Biochemist: The target is the lipoprotein with Yx(FWY)xxD motif: MRKYIAATLALSAAALFSAGAQAQAVKTQDGVLVNSAGMTLYTFDKDAGGKSACNDQCAKLWPPVMASADAKPMGDLTVITRDDGSKQWASKGKPLYTFSKDAKAGDKSGDNFKDVWHAAKP

The starting antibody Fv, numbered sequentially along each chain, is: VH: EVQLVQSGAEVKKPGESLKISCKGSGYIFSLYFIGWVRQMPGKGLEWMGMIYALRSKIYYSEKFKVQVTISADKSISTAYLQWSSLKASDTAMYYCARDDPYSELAYAYWGQGTLVTVSS VL: DIVMTQTPLSLSVTPGQPASISCRSSQSVEDKYGNKYLHWYLQKPGQSPQLLIYEASNRASGVPDRFSGSGSGTDFTLKISRVEAEDVGVYYCMQSLTSVFTFGQGTKVEIK

Computed backbone of the complex, before any changes:
Amino acid sequence: MRKYIAATLALSAAALFSAGAQAQAVKTQDGVLVNSAGMTLYTFDKDAGGKSACNDQCAKLWPPVMASADAKPMGDLTVITRDDGSKQWASKGKPLYTFSKDAKAGDKSGDNFKDVWHAAKP
Amino acid sequence: EVQLVQSGAEVKKPGESLKISCKGSGYIFSLYFIGWVRQMPGKGLEWMGMIYALRSKIYYSEKFKVQVTISADKSISTAYLQWSSLKASDTAMYYCARDDPYSELAYAYWGQGTLVTVSS
Amino acid sequence: DIVMTQTPLSLSVTPGQPASISCRSSQSVEDKYGNKYLHWYLQKPGQSPQLLIYEASNRASGVPDRFSGSGSGTDFTLKISRVEAEDVGVYYCMQSLTSVFTFGQGTKVEIK
Repeated sequence: MRKYIAATLALSAAALFSAGAQAQAVKTQDGVLVNSAGMTLYTFDKDAGGKSACNDQCAKLWPPVMASADAKPMGDLTVITRDDGSKQWASKGKPLYTFSKDAKAGDKSGDNFKDVWHAAKP
Repeated sequence: EVQLVQSGAEVKKPGESLKISCKGSGYIFSLYFIGWVRQMPGKGLEWMGMIYALRSKIYYSEKFKVQVTISADKSISTAYLQWSSLKASDTAMYYCARDDPYSELAYAYWGQGTLVTVSS
Repeated sequence: DIVMTQTPLSLSVTPGQPASISCRSSQSVEDKYGNKYLHWYLQKPGQSPQLLIYEASNRASGVPDRFSGSGSGTDFTLKISRVEAEDVGVYYCMQSLTSVFTFGQGTKVEIK
């Protein structure tokens, strides 16, 4: 006569969610907007109506400043939806980008690029 | 939907002034460069200059910078090419063109052309 | 000014055969970031020019894939893999690296 008693150990994991300080995705440093790593942010003159015109190869040279799917507006910062459904930070209605050829924090080599790209100001 | 519509053909005499126009529609006019291109009868394309109305930037080919004036009126989405004193050698087709959405400064859209005939 | 030199100036092609057009610039038309400010246009008989290729190798919207561009620095090539009757016209390269743009002198492509 074989009797198996399976003791099921119920492991209750209390998920502790702590409110931590969130690093600002967009901040001001030395009179320009930068990302959390201190990299200069830019606006594109051809962006209009809160929409990004910079896609495909443009977005490879000028990567959008991505926002999380649940990001909420904060002050002058808003969130726009890109053509592919992803979310991008905007300042004063202008979508924000980095410049892929800036090497380090503080670089501004994208400013006035072809007259149409500009370092973003607060 | 983007269109560049140029003013009609002109027949002029040497020494007369002329202002031809290029009206843009289907986009926000001031956000794009408008270039002017000359094509003399039976010849190739010659770049004359361009205007970026948003930032008030005007660039000229050295060949043309004392011969023509490029301007724009943002309120009516119109760029202009202007001579103060035409010469017979100004007889040509004149095109306007708009740059591309990514500002690689390629001319993605072209007007239909304005034929200017200057004869004595 | 950057001088753009096209070769050949005229090209007669049997339908269905390939064609190749060279464009050479008097100085590099690449910026320090590697962007290639070289574009190709076609002007069909009696028409305004139309953009074919931008930044050396990118086809403009609606341009058939039989058109391809390549090159770097000072040497660029436009290729048509199989020439069709509608491809007749004058092909121009243009540089936009500087604030003063320049065209090549054009290459006339004819059938036969």

Structural biologist: All structures and binding effects here are computed best guesses, not measurements.

Biochemist: If H:p.Arg55Ile/L:p.Ser99Thr goes into the binder's heavy and light chains, is the complex more or less stable?

Structural biologist: H:Arg55, in CDR-H2, forms a salt bridge with target Asp45 and a hydrogen bond to target His118; L:Ser99, in CDR-L3, has no consistent partner. The prediction is far less stable, with no reliable placement on the target. Isoleucine can make neither polar bond, which is the likelier cause.

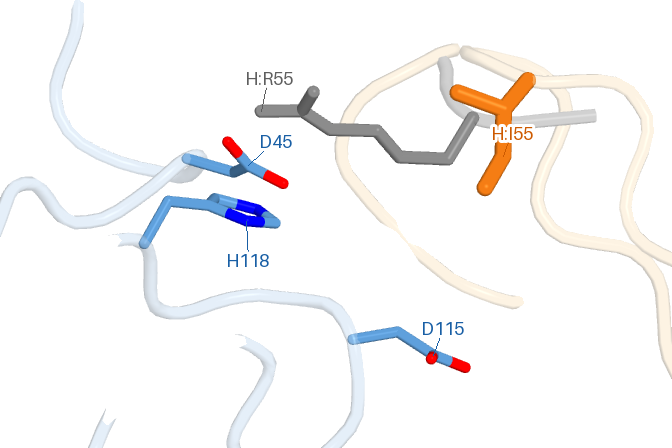
H:p.Arg55Ile overlaid on the earlier pose, with the old side chain gray, the new one orange, and target Asp45, Asp115 and His118 blue. Here and below, any dashes link polar atoms that lie close in one sampled model; only those that persist from model to model count as bonds in the text.

Biochemist: Does H:p.Tyr52Lys/H:p.Arg55Leu push affinity up or down?

Structural biologist: Alongside that arginine, H:Tyr52 hydrogen-bonds to target Asp45 and rests against Asp115 and Val116. Predicted affinity goes sharply down, and the binding geometry becomes uncertain. Asp45 loses two polar partners, and a flexible lysine apparently cannot compensate.

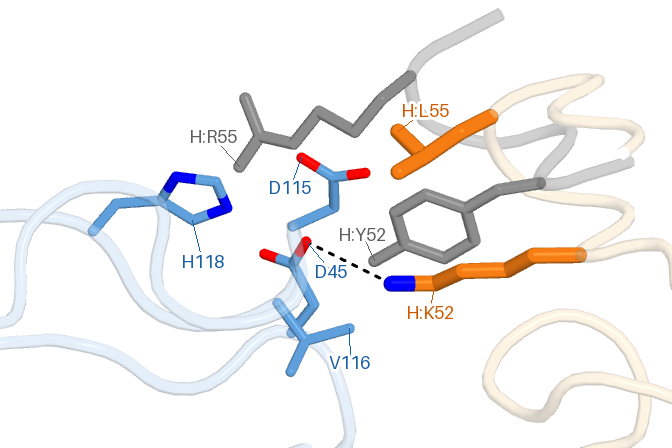
H:p.Tyr52Lys/H:p.Arg55Leu with target Asp45, Asp115, Val116 and His118.

Biochemist: How would H:p.Tyr52Pro/H:p.Leu105Phe change the interaction?

Structural biologist: This replaces the same tyrosine and CDR-H3's H:Leu105, which lies against target Lys114. It is expected to weaken it greatly, and no dependable arrangement emerges. Proline removes the aromatic ring and hydroxyl and may distort the loop, though phenylalanine could contribute.

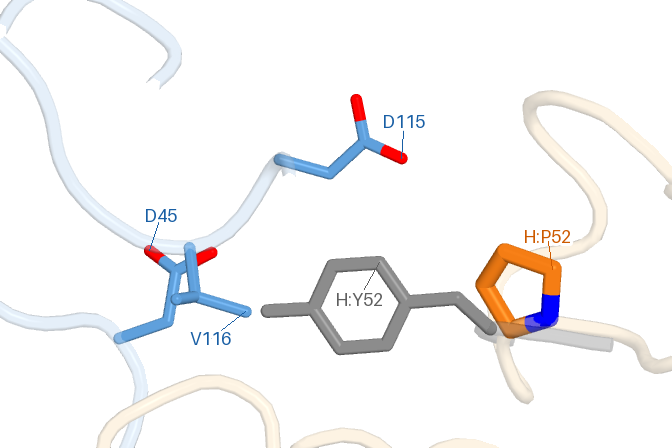
H:p.Tyr52Pro overlaid on the earlier pose, with target Asp45, Asp115 and Val116.

Biochemist: Does H:p.Pro101Val/H:p.Glu104Pro improve recognition?

Structural biologist: In CDR-H3, H:Pro101 only grazes target Phe44 and Lys46, and H:Glu104 grazes Gln57. Yes, predicted recognition improves, so this variant replaces the start as the template for further mutations. H:Val101 fits against target Lys46 and Ala53, and H:Pro104 against Lys114. Closer packing seems to outweigh two lost hydrogen bonds, from H:Tyr102 to target Asp56 and from H:Ser103 to Lys46.

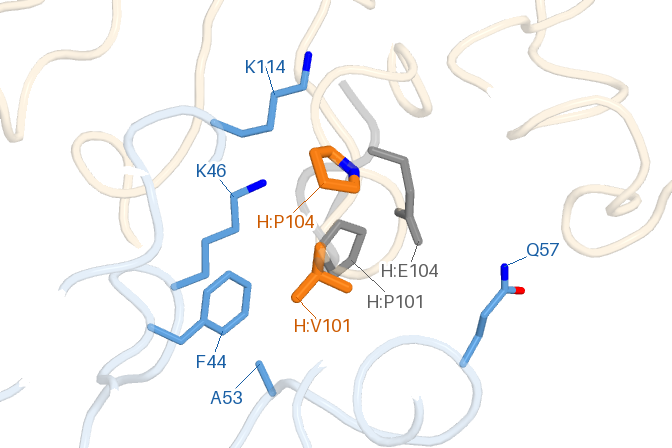
H:p.Pro101Val/H:p.Glu104Pro with target Phe44, Lys46, Ala53, Gln57 and Lys114.

Biochemist: If we make H:p.Tyr32Gln/H:p.Tyr59His, do we lose affinity?

Structural biologist: H:Tyr32, in CDR-H1, leans on target Lys46, while H:Tyr59, in CDR-H2, hydrogen-bonds to Asp115. Yes, computed affinity falls steeply, and the binder's position is unresolved. Glutamine lacks a flat face for the lysine, and histidine may not reach the aspartate.

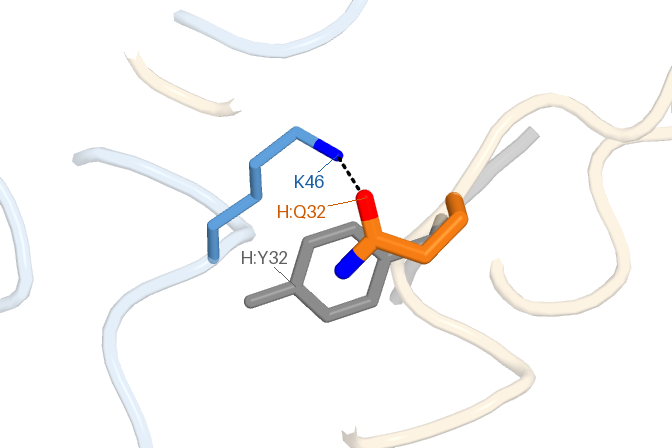
H:p.Tyr32Gln beside target Lys46.

Biochemist: Would H:p.Tyr32Pro/L:p.Ser96Gly make the complex more or less stable?

Structural biologist: Besides the tyrosine on target Lys46, this changes CDR-L3's L:Ser96, whose backbone hydrogen-bonds to target Lys114. Much less stable, by prediction, with no trustworthy geometry. Glycine could keep a backbone bond but may loosen the loop, while proline gives up the aromatic contact.

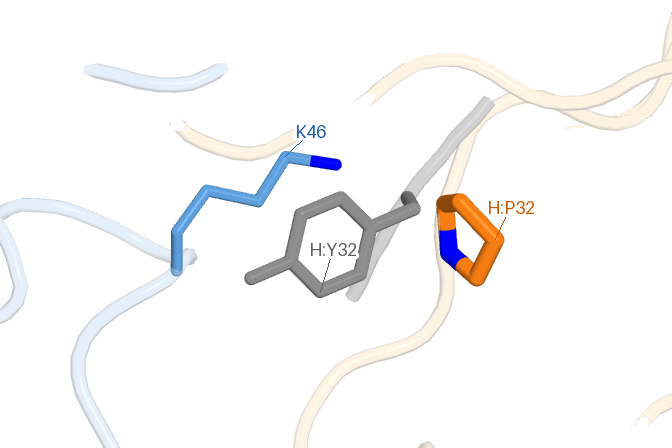
H:p.Tyr32Pro beside target Lys46.

Biochemist: In your opinion, which way does L:p.Tyr37Lys/L:p.Tyr54His move affinity?

Structural biologist: L:Tyr37, in CDR-L1, lies along target Lys114, and framework residue L:Tyr54 just brushes Gln57. Modelled affinity goes far down. Both contacts persist, and L:Tyr33 gains a hydrogen bond to the backbone of target Ser109, but H:Asp100 loses its backbone bond to Lys46. I suspect repulsion between L:Lys37 and target Lys114.

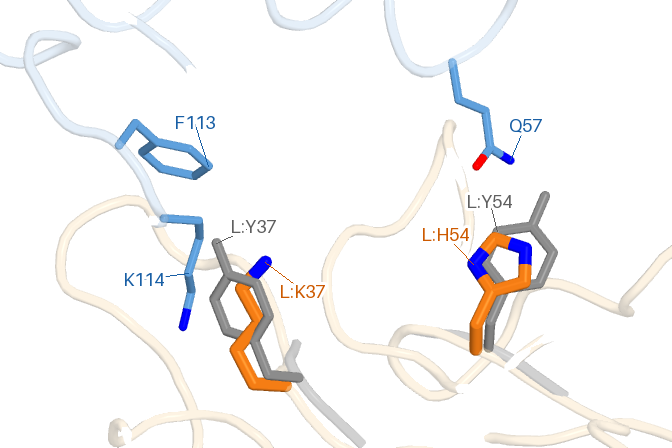
L:p.Tyr37Lys/L:p.Tyr54His with target Gln57, Phe113 and Lys114.

Biochemist: What would H:p.Phe33Lys/L:p.Asn35Phe do to the interaction?

Structural biologist: H:Phe33, in CDR-H1, sits against target Asp115; L:Asn35, in CDR-L1, hardly reaches Leu61 and Phe113. The predicted interaction is about the same, so the template stays. L:Phe35 covers both hydrophobic residues and, among other shifts, H:Lys57 gains a salt bridge to target Asp115. H:Lys33 still touches that aspartate but brings positive charge near target Lys46, so gains and costs may cancel.

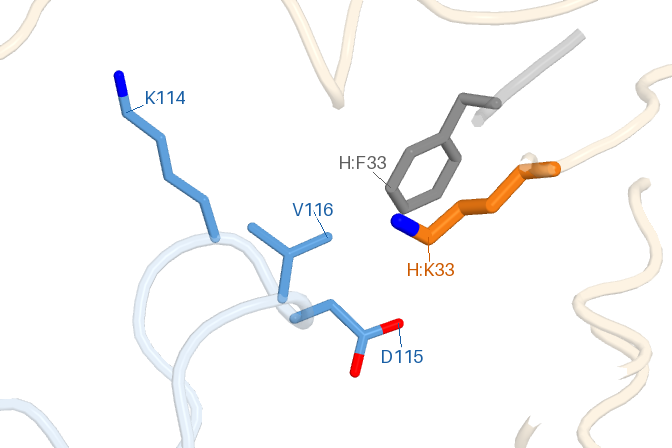
H:p.Phe33Lys with target Lys114, Asp115 and Val116.

Biochemist: Is the target recognized better with H:p.Tyr32Lys/H:p.Tyr59Asn?

Structural biologist: These are again the tyrosines contacting target Lys46 and Asp115. No, predicted recognition worsens greatly, leaving no credible binding mode. Lysine would face a like charge, and asparagine is probably too short for the hydrogen bond.

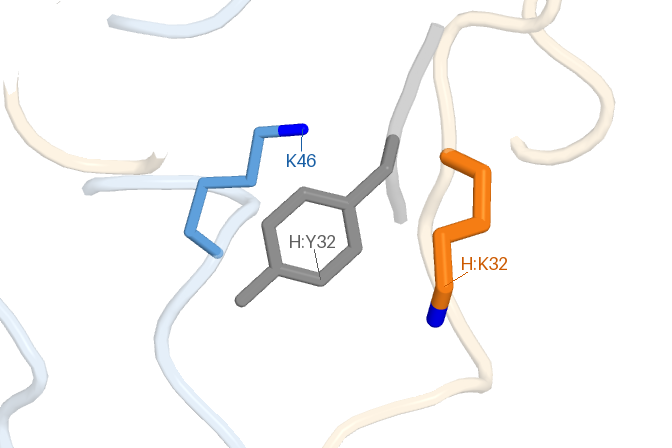
H:p.Tyr32Lys beside target Lys46.

Biochemist: Do we lose affinity with L:p.Tyr33Phe/L:p.Tyr37Trp?

Structural biologist: In CDR-L1, L:Tyr33 nestles among target Phe99, Lys101 and Phe113 and hydrogen-bonds to Ser109; L:Tyr37 contacts Lys114. No, we gain predicted affinity, and both mutations join the template. L:Phe33 keeps those neighbours without the hydroxyl, and its backbone hydrogen-bonds to target Lys101. L:Trp37 spans target Phe113 and Lys114, and H:Pro104 now reaches Val116. Broader nonpolar contact plausibly explains the pair's benefit.

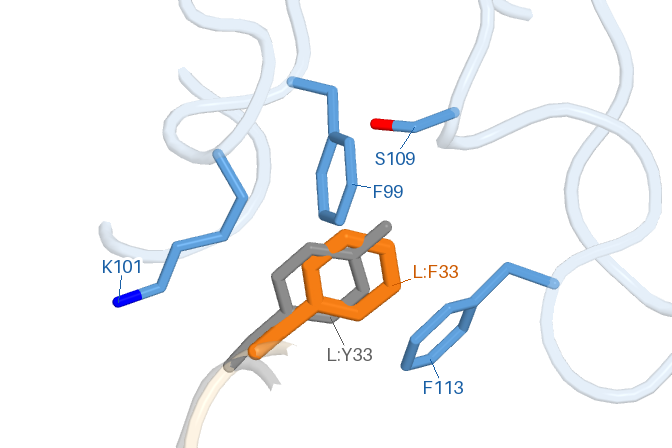
L:p.Tyr33Phe with target Phe99, Lys101, Ser109 and Phe113.

Biochemist: With L:p.Ser96Arg/L:p.Leu97Thr, is the complex more or less stable?

Structural biologist: Both CDR-L3 residues hydrogen-bond to target Lys114 through their backbones. The complex is expected to be less stable. Both bonds survive, so the contacts don't explain the decline.

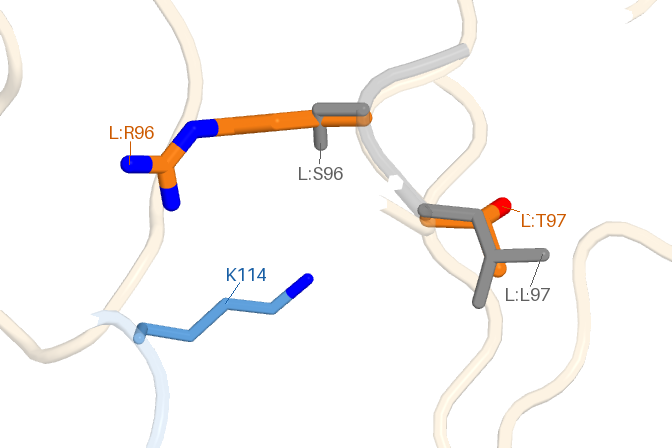
L:p.Ser96Arg/L:p.Leu97Thr beside target Lys114.

Biochemist: Would you expect L:p.Phe33Gln/L:p.Trp37Glu to send affinity up or down?

Structural biologist: Together these rings cover target Phe99, Lys101, Ser109, Phe113 and Lys114. Down, the prediction says. L:Gln33 retains most contacts, and both L:Glu37 and L:Glu55 form salt bridges with target Lys114. However, that lysine loses its bonds to the CDR-L3 backbone, and L:Glu37 misses target Phe113. Charge pairing seems a poor exchange for those bonds and the aromatic packing.

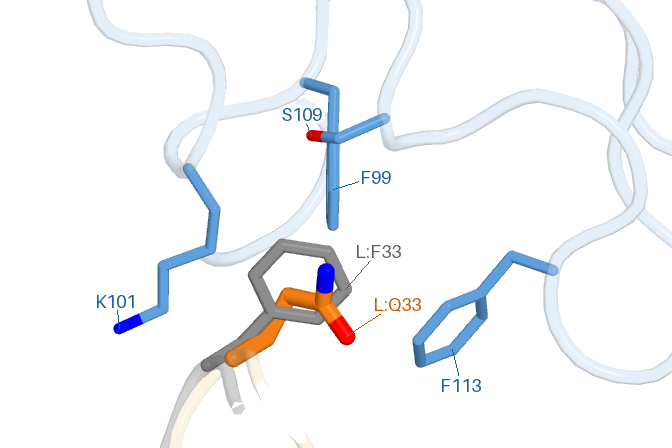
L:p.Phe33Gln with target Phe99, Lys101, Ser109 and Phe113.

Biochemist: How would H:p.Pro104Leu/L:p.Asn35Leu affect the interaction?

Structural biologist: H:Pro104 touches target Lys114 and Val116, while L:Asn35 only skims Leu61 and Phe113. It is predicted to strengthen it, and this variant becomes the template. H:Leu104 keeps proline's partners, L:Leu35 settles onto target Leu61 and Phe113, and the backbone bond to target Lys46 passes from H:Asp100 to H:Leu31. Covering the hydrophobic patch probably helps. Phenylalanine covers it too, without net gain, but with a different accompanying mutation.

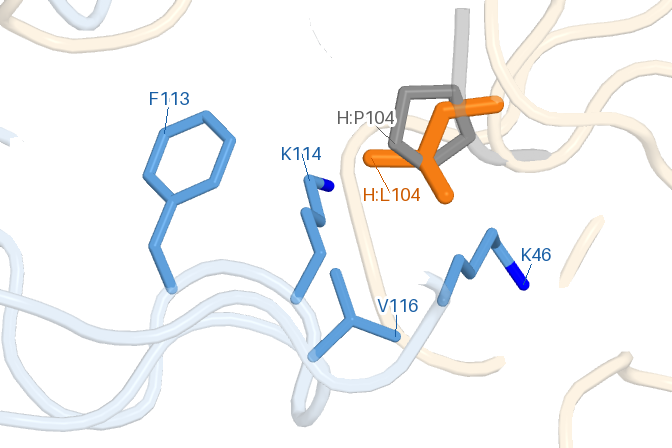
H:p.Pro104Leu with target Lys46, Phe113, Lys114 and Val116.

Biochemist: Does H:p.Arg55Asn/H:p.Leu104Trp confer better recognition?

Structural biologist: The arginine holds target Asp45 and His118, and the leucine meets Lys114 and Val116. No, modelled recognition worsens. H:Asn55 has no lasting contact, and H:Trp104 shifts to target Cys58, Leu61, Trp62, Phe113 and Trp117. Meanwhile H:Lys57 leaves target Asp115 and H:Val101 leaves Lys46. The new packing apparently fails to repay these losses.

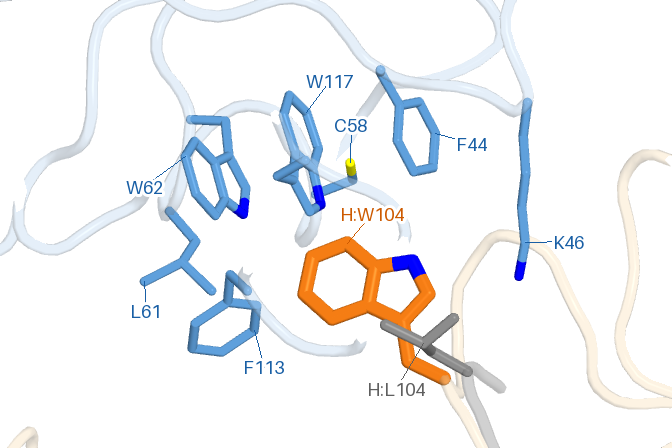
H:p.Leu104Trp with target residues including Cys58, Leu61, Trp62, Phe113 and Trp117.

Biochemist: If we make H:p.Tyr52His/H:p.Lys57Arg, is affinity lost?

Structural biologist: In CDR-H2, H:Tyr52 engages target Asp45, Asp115 and Val116, and H:Lys57 rests on Asp115. Yes, predicted affinity falls a long way. Both replacements make only glancing contact. The hydrogen bond to target Asp45 disappears, as does one the template has regained between H:Tyr102 and target Asp56. Even these conservative changes seem to spoil a precise fit.

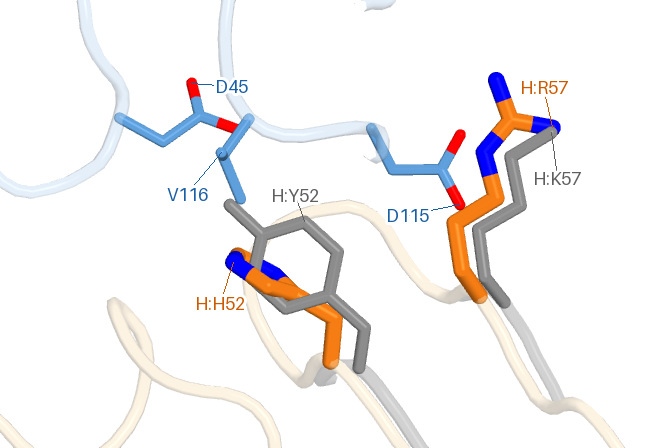
H:p.Tyr52His/H:p.Lys57Arg with target Asp45, Asp115 and Val116.

Biochemist: Would H:p.Tyr32Trp/H:p.Leu104Tyr leave the complex more or less stable?

Structural biologist: H:Tyr32 lies against target Lys46, and H:Leu104 against Lys114 and Val116. Less stable, as computed. H:Trp32 keeps its contact, but H:Tyr104 moves to target Phe44 and Trp117, hydrogen-bonding to the latter. H:Lys57 and H:Val101 lose the same contacts as with H:Trp104, suggesting that a large ring here displaces other parts of the interface.

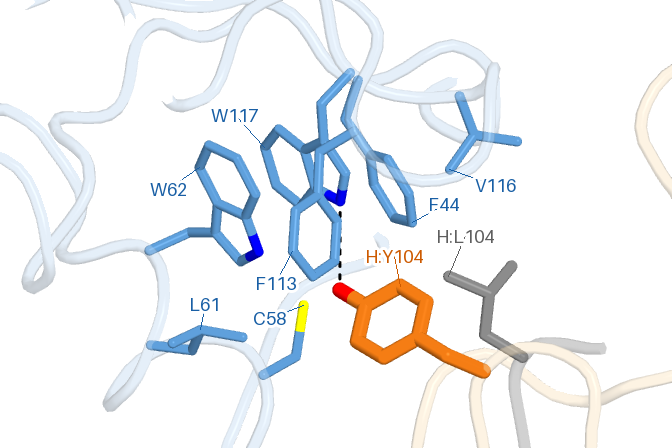
H:p.Leu104Tyr with target residues including Phe44, Val116 and Trp117.

Biochemist: Which variant ranks highest overall?

Structural biologist: The one carrying H:p.Pro101Val/H:p.Glu104Leu/L:p.Tyr33Phe/L:p.Asn35Leu/L:p.Tyr37Trp, which has a confidently modelled interface and is predicted to bind far better than the start: VH: EVQLVQSGAEVKKPGESLKISCKGSGYIFSLYFIGWVRQMPGKGLEWMGMIYALRSKIYYSEKFKVQVTISADKSISTAYLQWSSLKASDTAMYYCARDDVYSLLAYAYWGQGTLVTVSS VL: DIVMTQTPLSLSVTPGQPASISCRSSQSVEDKFGLKWLHWYLQKPGQSPQLLIYEASNRASGVPDRFSGSGSGTDFTLKISRVEAEDVGVYYCMQSLTSVFTFGQGTKVEIK

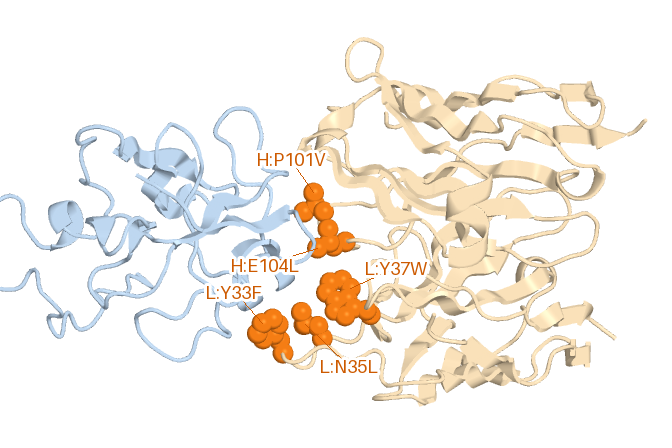
The whole final complex, with the target pale blue, the binder pale orange and side chains differing from the start as orange spheres.

Biochemist: So what does this target want from a binder?

Structural biologist: The mutations come in pairs, so individual preferences are inferences. Around target Asp45, Asp115 and His118, the predictions favor the long polar side chains of H:Tyr52, H:Arg55 and H:Tyr59. Target Lys46 suits an aromatic face from H:Tyr32 and a countercharge from H:Asp99, while target Lys114 suits L:Trp37 and backbone bonds from L:Ser96 and L:Leu97.

They also favor nonpolar cover around target Phe113, from L:Phe33, L:Leu35 and L:Trp37, and moderate aliphatic side chains in CDR-H3, as in H:Val101 and H:Leu104. They argue against putting lysine beside the target's lysines, trading the CDR-L1 rings for polar groups, replacing H:Leu104 with a bulky aromatic, or giving up the CDR-H2 hydrogen bonds.